Researcher: The target is a bacterial ribosomal protein eL8/eL30/eS12/Gadd45 domain-containing protein.

Target sequence: MYGKEIHTVNLDIKTETLVGFALKAGQVVRGFDAVRHAAERNSLSLILIKEEISENSEQKLKRTLKNMNIPICKIKKNRDWKLTWGIETHKILGILKGNLGSSIVKNINAGV

Starting nanobody, numbered sequentially along the chain: EVQLVESGGGLVQAGGSLRLSCVASGIISDDDVLAWYRQPPGNERDWVATIFRRYADYADSVKGRFTVSRDNAKNTLYLQMNSLEPEDTATYYCWDYDNKIWGQGTLVTVSS

Predicted complex (target, then binder):
């Protein structure tokens, strides 16, 4: 299932704003272990990864999630997570299920 | 097409309050992300507040003094401004992230 290529997207400003709301509301988990734990509890709407994530880390994520049906989006390198969301070190975010998570997924799927 | 019209601006003494309104000519969906910006005289537009459903966020300079809200039945976005300071003097604009449109602006002048 997750042997398919992860598609790279450029988030629009609305989607960036919604992720910002999710962060402030405590509806985002950060880093591989937190994402894995939330995925195992079926708590995630979406996983965001930086384009510059290492191939080893990406493959580890794919293996960990191989039996799970969670969308993964790779965010283009030109997106500064520190300036946009105040995230300095993490390269993987998990968006929890809920109204914000659903709206984020909807906006990304609309592609506009 | 959607048009946005701001109102409620005026002259007020420092420490005073104003409520701004932004009325949309079309239907504003619950899924729309709406914002207030302001442009002080001779300066660029600065972000003030953003609202999505019940989630709101504010610039540090206005936190605790300004409250953004919306009434979807009236297609209206509000900005309640309390404890106004002379530095709040600006033309206030509403912005719709979904339709990518600005209002015409309403001038707020705060005197010492």
């Amino acid at each position: 299932m997750y042997g398919k290529e992860i598609h790279t997207v450029n988030l629009d400003i609305k989607t960036e704003t919604l992720v910002g709301f999710a962060l402030k509301a405590g509806q985002v988990v950060r880093g591989f272990d937190a994402v894995r734990h939330a995925a195992e509890r079926n708590s995630l709407s979406l996983i965001l990864i930086k384009e510059e994530i290492s191939e080893n880390s990406e493959q580890k994520l794919k293996r960990t999630l191989k039996n799970m049906n969670i969308p993964i989006c790779k965010i283009k390198k030109n997106r500064d997570w520190k300036l946009t969301w105040g995230i300095e070190t993490h390269k993987i975010l998990g968006i929890l299920k809920g109204n914000l998570g659903s709206s984020i997924v909807k906006n990304i799927n609309a592609g506009v | 097409e959607v048009q946005l019209v701001e109102s409620g601006g005026g002259l007020v003494q420092a420490g005073g309050s104003l409520r701004l309104s932004c009325v949309a000519s079309g239907i504003i969906s619950d899924d729309d992300v709406l914002a207030w910006y302001r442009q002080p005289p001779g300066n660029e537009r600065d972000w003030v507040a953003t609202i999505f459903r019940r989630y709101a966020d504010y610039a540090d300079s206005v936190k605790g003094r300004f409250t953004v809200s919306r009434d979807n039945a009236k297609n209206t976005l509000y900005l309640q401004m309390n404890s106004l300071e002379p530095e709040d003097t600006a033309t206030y604009y509403c912005w719709d992230y979904d339709n990518k449109i600005w209002g015409q602006g309403t001038l707020v002048t705060v005197s010492s």

Modeller: All structures and effects on binding here are computed predictions, not laboratory measurements.

Researcher: What does D57E do in the nanobody's CDR2?

Modeller: Asp57 rests against the target's Phe21 and Lys24, forming a salt bridge with the lysine. The mutation is predicted to diminish binding. Glu57 touches both residues but loses the bridge, probably because its extra carbon misplaces the charge.

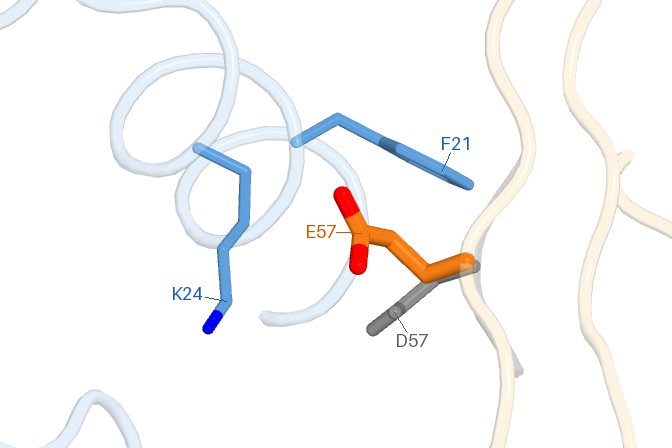
D57E beside target Phe21 and Lys24, with the old side chain gray, the new one orange and target residues blue. These views use one predicted model apiece and draw its polar contacts as dashes; some don't hold up in repeat predictions, and the text doesn't count them.

Researcher: How about F52M/Y55F, also in CDR2?

Modeller: Phe52 nestles among target Leu18, Phe21, Leu100 and Ser103. Tyr55 contacts target Phe21, Ala25 and Leu100 and hydrogen-bonds to Gln27. Predicted binding is much weaker, and no reliable pose emerges. Losing the ring at 52, the hydroxyl at 55, or both could be responsible.

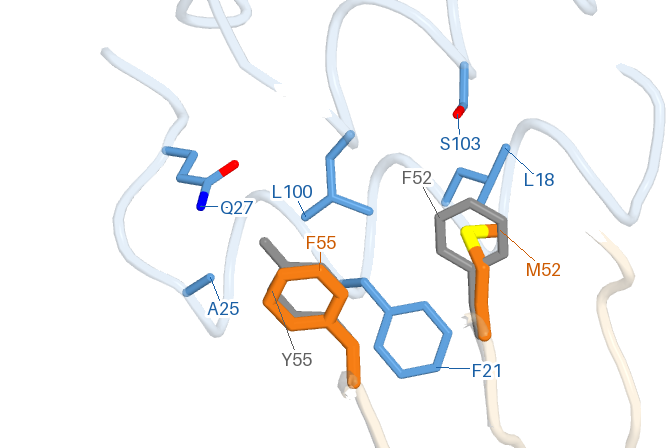
F52M/Y55F laid onto the parent's pose, with target Leu18, Phe21, Ala25, Gln27, Leu100 and Ser103.

Researcher: And A56T, in the same loop?

Modeller: Ala56 only grazes target Phe21. Predicted affinity is about unchanged. Threonine makes the same faint contact, suggesting a position at the edge of the interface.

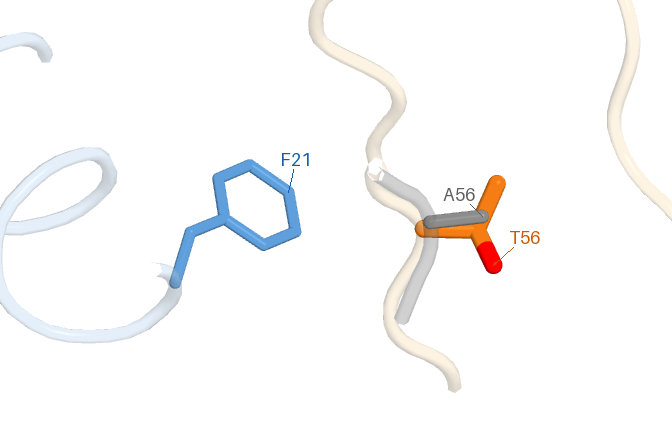
A56T beside target Phe21.

Researcher: What happens with T50L?

Modeller: Thr50, in CDR2, lies against target Phe21. This variant is a far poorer predicted binder, with no dependable placement on the target. Leucine may be too bulky here, or the threonine hydroxyl may matter.

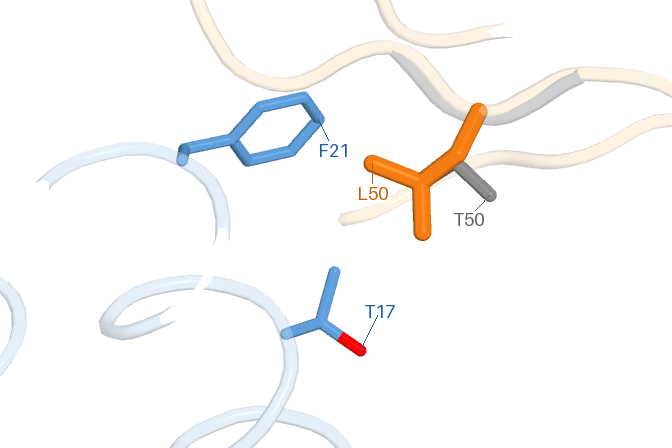
T50L laid onto the parent's pose, near target Thr17 and Phe21.

Researcher: What about I28L/R53Q?

Modeller: Ile28, in CDR1, has no consistent contact with the target, and Arg53, in CDR2, just brushes target Asn99. The pair is predicted to boost binding, so this variant becomes the parent sequence. Leu28 and Gln53 are no more engaged than their predecessors, so contacts don't explain the gain. Removing a positive charge may suit this lysine-rich target, but neither mutation can be credited alone.

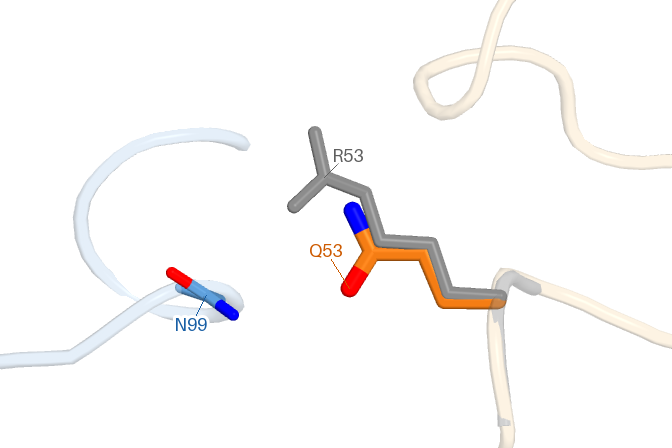
R53Q beside target Asn99.

Researcher: On that parent sequence, how does D57Y fare?

Modeller: Asp57 still touches target Phe21 and pairs with Lys24. Predicted affinity is much lower. Tyr57 leans on both but cannot form the salt bridge. Elsewhere, binder Gln53 gains a hydrogen bond to target Asn99, while binder Tyr55 loses its bond to Gln27. A large ring seems a poor replacement for a well-placed charge.

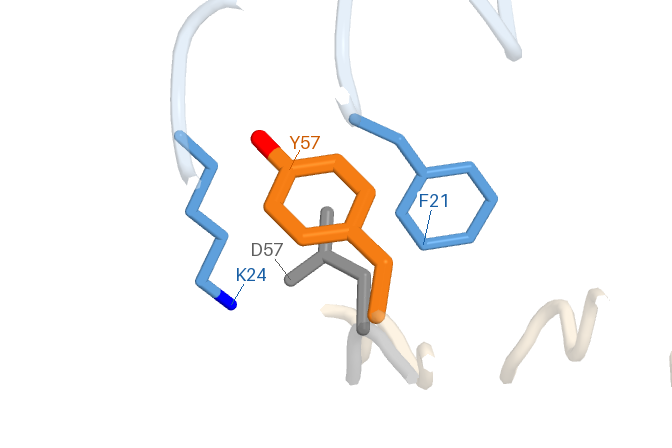
D57Y with target Phe21 and Lys24.

Researcher: And D57N/Y97S?

Modeller: This replaces the same aspartate along with CDR3's Tyr97, which lies against target Ile13 and Lys14. The combination is predicted to be harmful. Asn57 keeps the Phe21 contact and hydrogen-bonds to target Lys24, as does the backbone of binder Ala56, but Ser97 hardly reaches Lys14. The new bonds apparently cannot offset the lost charge, the lost ring, or both.

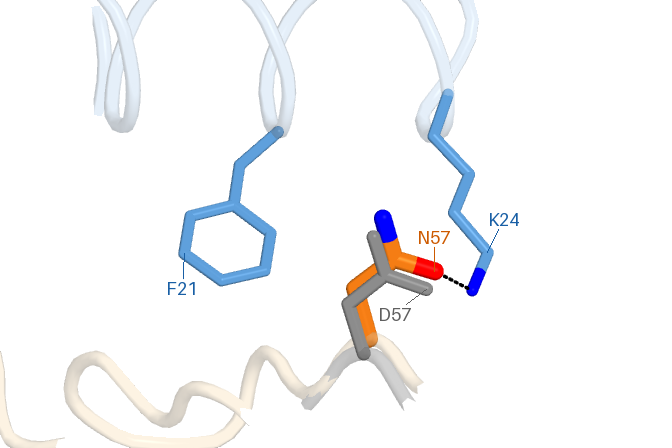
D57N with target Phe21 and Lys24.

Researcher: What does D32N do in CDR1?

Modeller: Asp32 makes no lasting contact with the target. The mutation is predicted to be harmless, with no gain either. Asn32 also stays clear, and neighbouring Val33 loses contact with target Leu18 at no evident cost. The parent sequence stays.

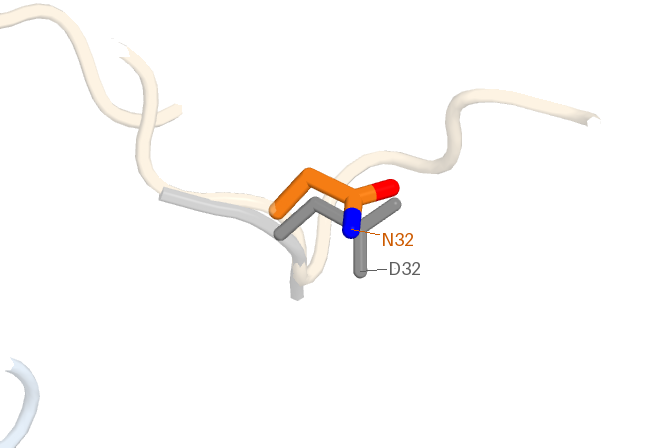
D32N, with no target residue close enough to draw.

Researcher: How about A56I?

Modeller: In the parent sequence, Ala56 skims target Phe21 and Lys24. Predicted binding is about the same. Ile56 skims only Phe21, and binder Val33 again lets go of target Leu18. The added hydrophobic bulk seems to find nothing to fill.

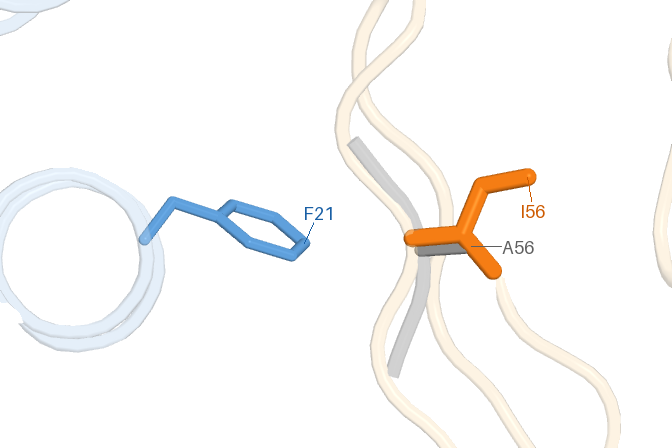
A56I beside target Phe21.

Researcher: What comes of F52T/D98S?

Modeller: Phe52 occupies the largely hydrophobic patch around target Leu18, Phe21 and Leu100, while Asp98, in CDR3, touches and forms a salt bridge with target Lys14. The pair is predicted to diminish binding sharply, leaving no trustworthy pose. Small polar residues presumably cannot replace the ring or the charge, though the two effects can't be separated.

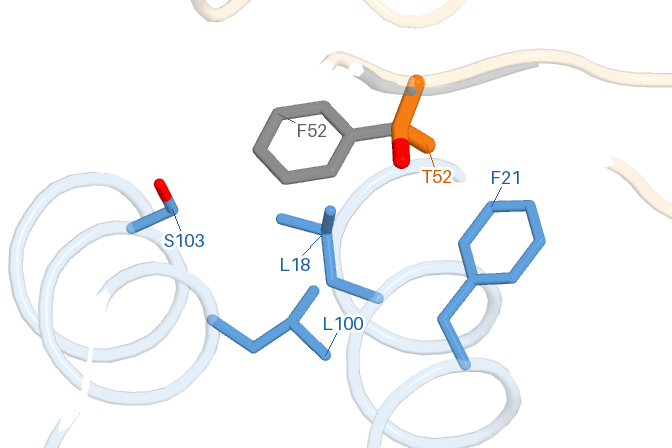
F52T laid onto the parent's pose, with target Leu18, Phe21, Leu100 and Ser103.

Researcher: And D31L, in CDR1?

Modeller: Asp31 hydrogen-bonds to target Lys14 through the backbone and forms a salt bridge with target Lys106. Predicted affinity is lower. Leu31 makes only glancing contact with Lys14, Ser103 and Lys106, and both polar links are gone. A site flanked by lysines probably favors an acid over a hydrocarbon.

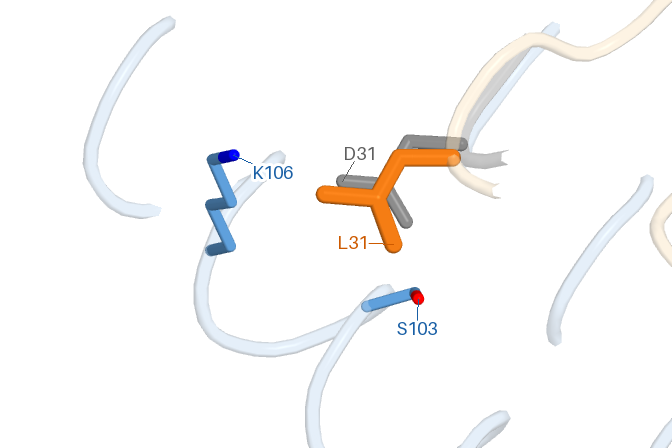
D31L near target Ser103 and Lys106.

Researcher: What about A56K?

Modeller: Ala56 has only its light touch on target Phe21 and Lys24. Predicted binding hardly moves. Lys56 merely brushes Phe21, so this position seems to tolerate a positive charge as well as polar and hydrophobic groups.

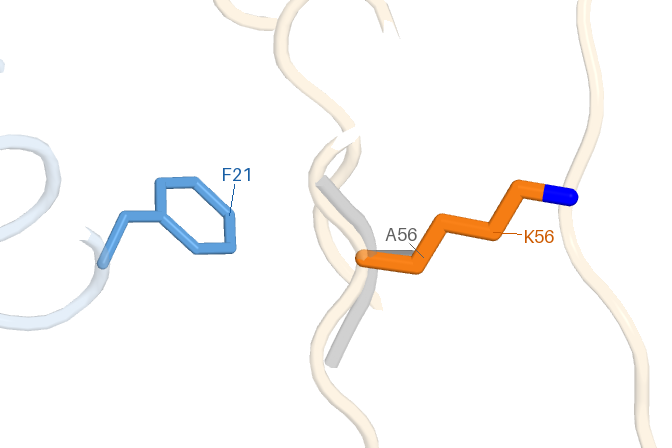
A56K beside target Phe21.

Researcher: How does F52L fare?

Modeller: Phe52 reaches target Leu18 and Phe21 on one side, and Leu100 and Ser103 on the other. This is a much poorer predicted binder. The pose shifts, putting Leu52 against target Lys14, Thr17, Leu18 and Phe21. Binder Asp31 loses its bridge to Lys106, Val33 its contact with Leu18, and Thr50 its contact with Phe21. Hydrophobicity alone seems insufficient: the broad, flat ring probably holds the nanobody in register.

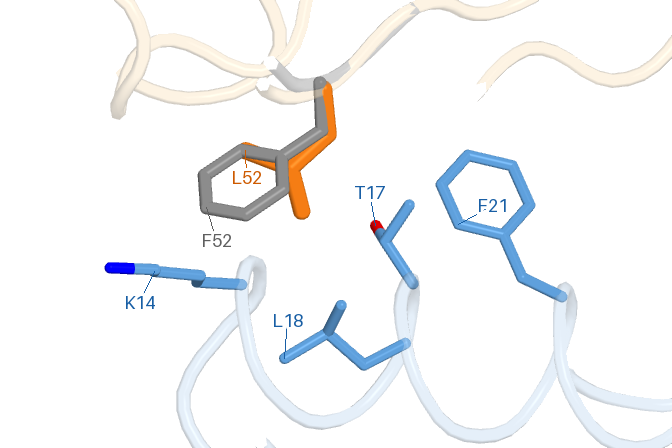
F52L with the parent laid onto the new pose, near target Lys14, Thr17, Leu18 and Phe21.

Researcher: What happens with D31R?

Modeller: Asp31 links the binder to target Lys14 and Lys106. Predicted binding is weaker. Arg31 loses both polar links and lies against Lys106, bringing like charges together. Repulsion may contribute, but since leucine also falls short, losing the aspartate's interactions is the likely common cause.

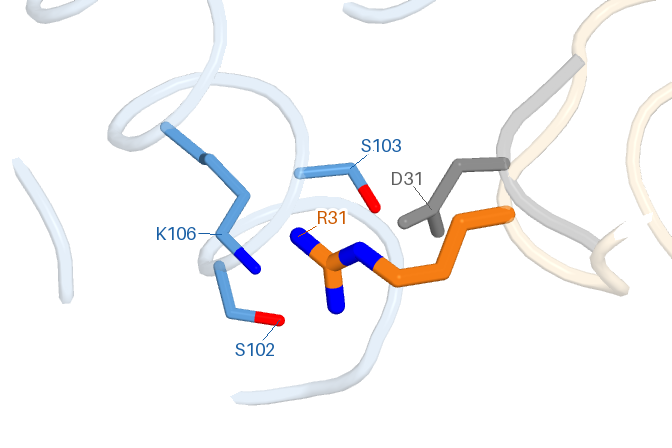
D31R near target Ser102, Ser103 and Lys106.

Researcher: And T50I?

Modeller: Thr50 sits on the ring of target Phe21. The mutation is predicted to be very harmful, even though Ile50 keeps that contact and adds target Thr17. Contacts alone don't explain this. Isoleucine retains threonine's branching, so, as with leucine, extra size or the missing hydroxyl is the likelier problem.

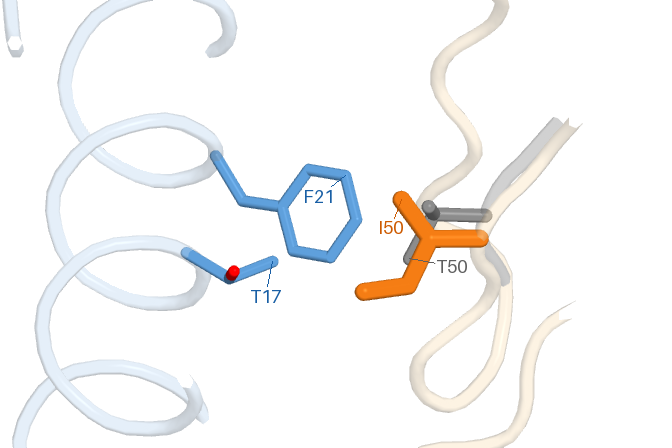
T50I with target Thr17 and Phe21.

Researcher: What does D31I/D98P do?

Modeller: Asp31 forms a salt bridge with target Lys106, and both aspartates engage target Lys14. Predicted affinity is far lower, and the complex has no credible pose. Removing both acids probably leaves these lysines without partners, and proline may also distort CDR3, but each mutation's share is unknown.

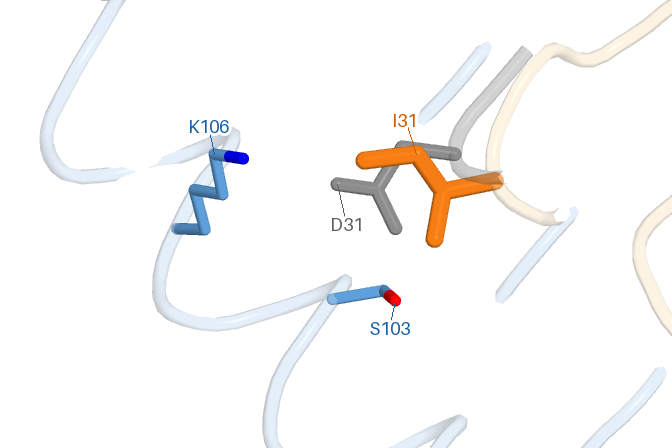
D31I laid onto the parent's pose, near target Ser103 and Lys106.

Researcher: How about V33P/Y97F?

Modeller: Val33, in CDR1, contacts target Lys14 and Leu18, and Tyr97 contacts target Ile13 and Lys14. The pair is predicted to leave binding much as it is. Pro33 keeps only Lys14, Phe97 adds Thr17 to the tyrosine's contacts, and binder Tyr55 loses its hydrogen bond to target Gln27. Each mutation may be tolerated, or their effects may cancel.

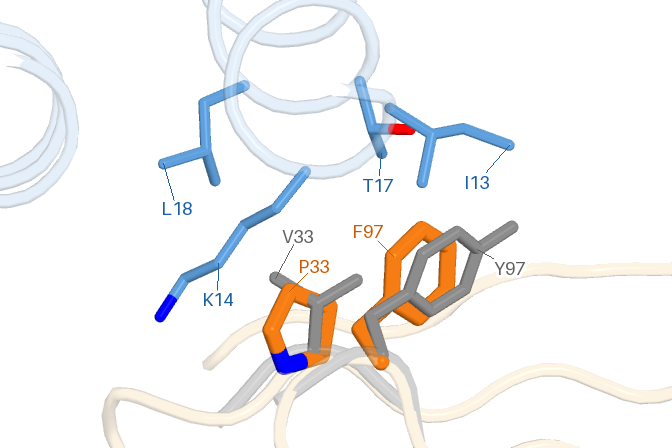
V33P/Y97F with target Ile13, Lys14, Thr17 and Leu18.

Researcher: And V33L?

Modeller: Val33 lies against target Lys14 and Leu18. Predicted binding is stronger, and this variant becomes the parent sequence. Leu33 keeps Lys14 and exchanges Leu18 for Thr17, while binder Tyr97 stops contacting Lys14. The longer side chain probably fits better along this helix, against the hydrocarbon stretch of the lysine.

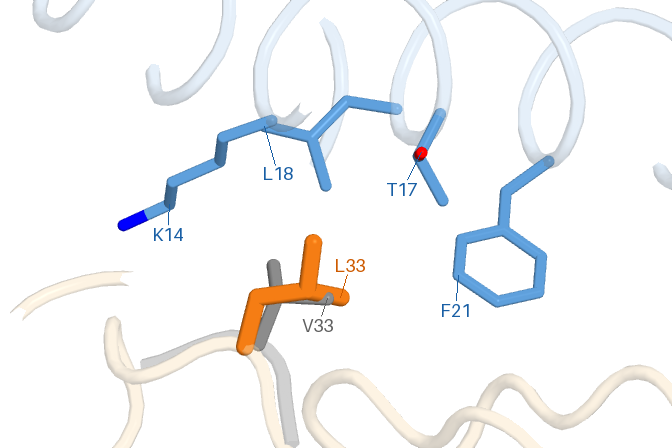
V33L with target Lys14, Thr17, Leu18 and Phe21.

Researcher: Which design is best overall?

Modeller: The one carrying I28L/V33L/R53Q. It is a far better predicted binder than the starting nanobody, though confidence in its modelled interface is only moderate.

Final sequence: EVQLVESGGGLVQAGGSLRLSCVASGILSDDDLLAWYRQPPGNERDWVATIFQRYADYADSVKGRFTVSRDNAKNTLYLQMNSLEPEDTATYYCWDYDNKIWGQGTLVTVSS

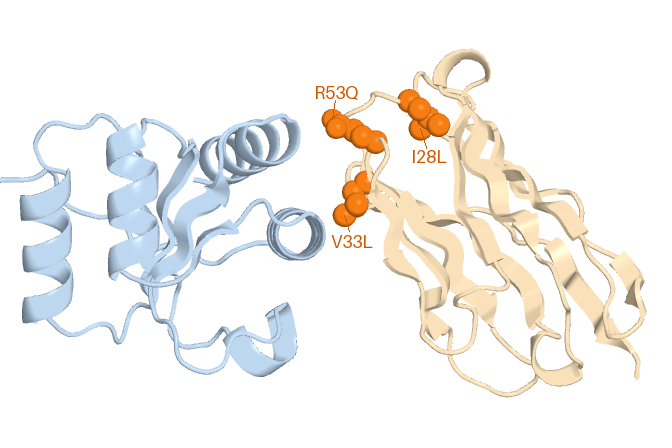
The final complex, with the target pale blue, the binder pale orange and side chains that differ from the start as orange spheres.

Researcher: What does this target want from a binder?

Modeller: The predictions favor a hydrophobic core with acids around it, set against a mostly helical surface. At the core, binder Phe52 covers target Leu18, Phe21, Leu100 and Ser103, with small Thr50 against Phe21. Tyr55 adds a ring against Phe21 and Leu100, although its hydrogen bond to Gln27 seems dispensable.

Around that core, binder Asp31, Asp57 and Asp98 pair with target Lys106, Lys24 and Lys14, respectively. The case is clearest at 31 and 57, since Asp98 changes only alongside other mutations. Leucine is favored over valine at binder position 33, against target Lys14 and Thr17, and an aromatic ring at 97 covers target Ile13. Leu28 and Gln53 are favored as a pair, while position 56 accepts varied side chains and 32 accepts asparagine.

The predictions argue against replacing the ring at 52, putting larger hydrophobic residues at 50, or removing the aspartates that face lysines. At 57, even keeping the charge on a longer side chain lowers predicted affinity.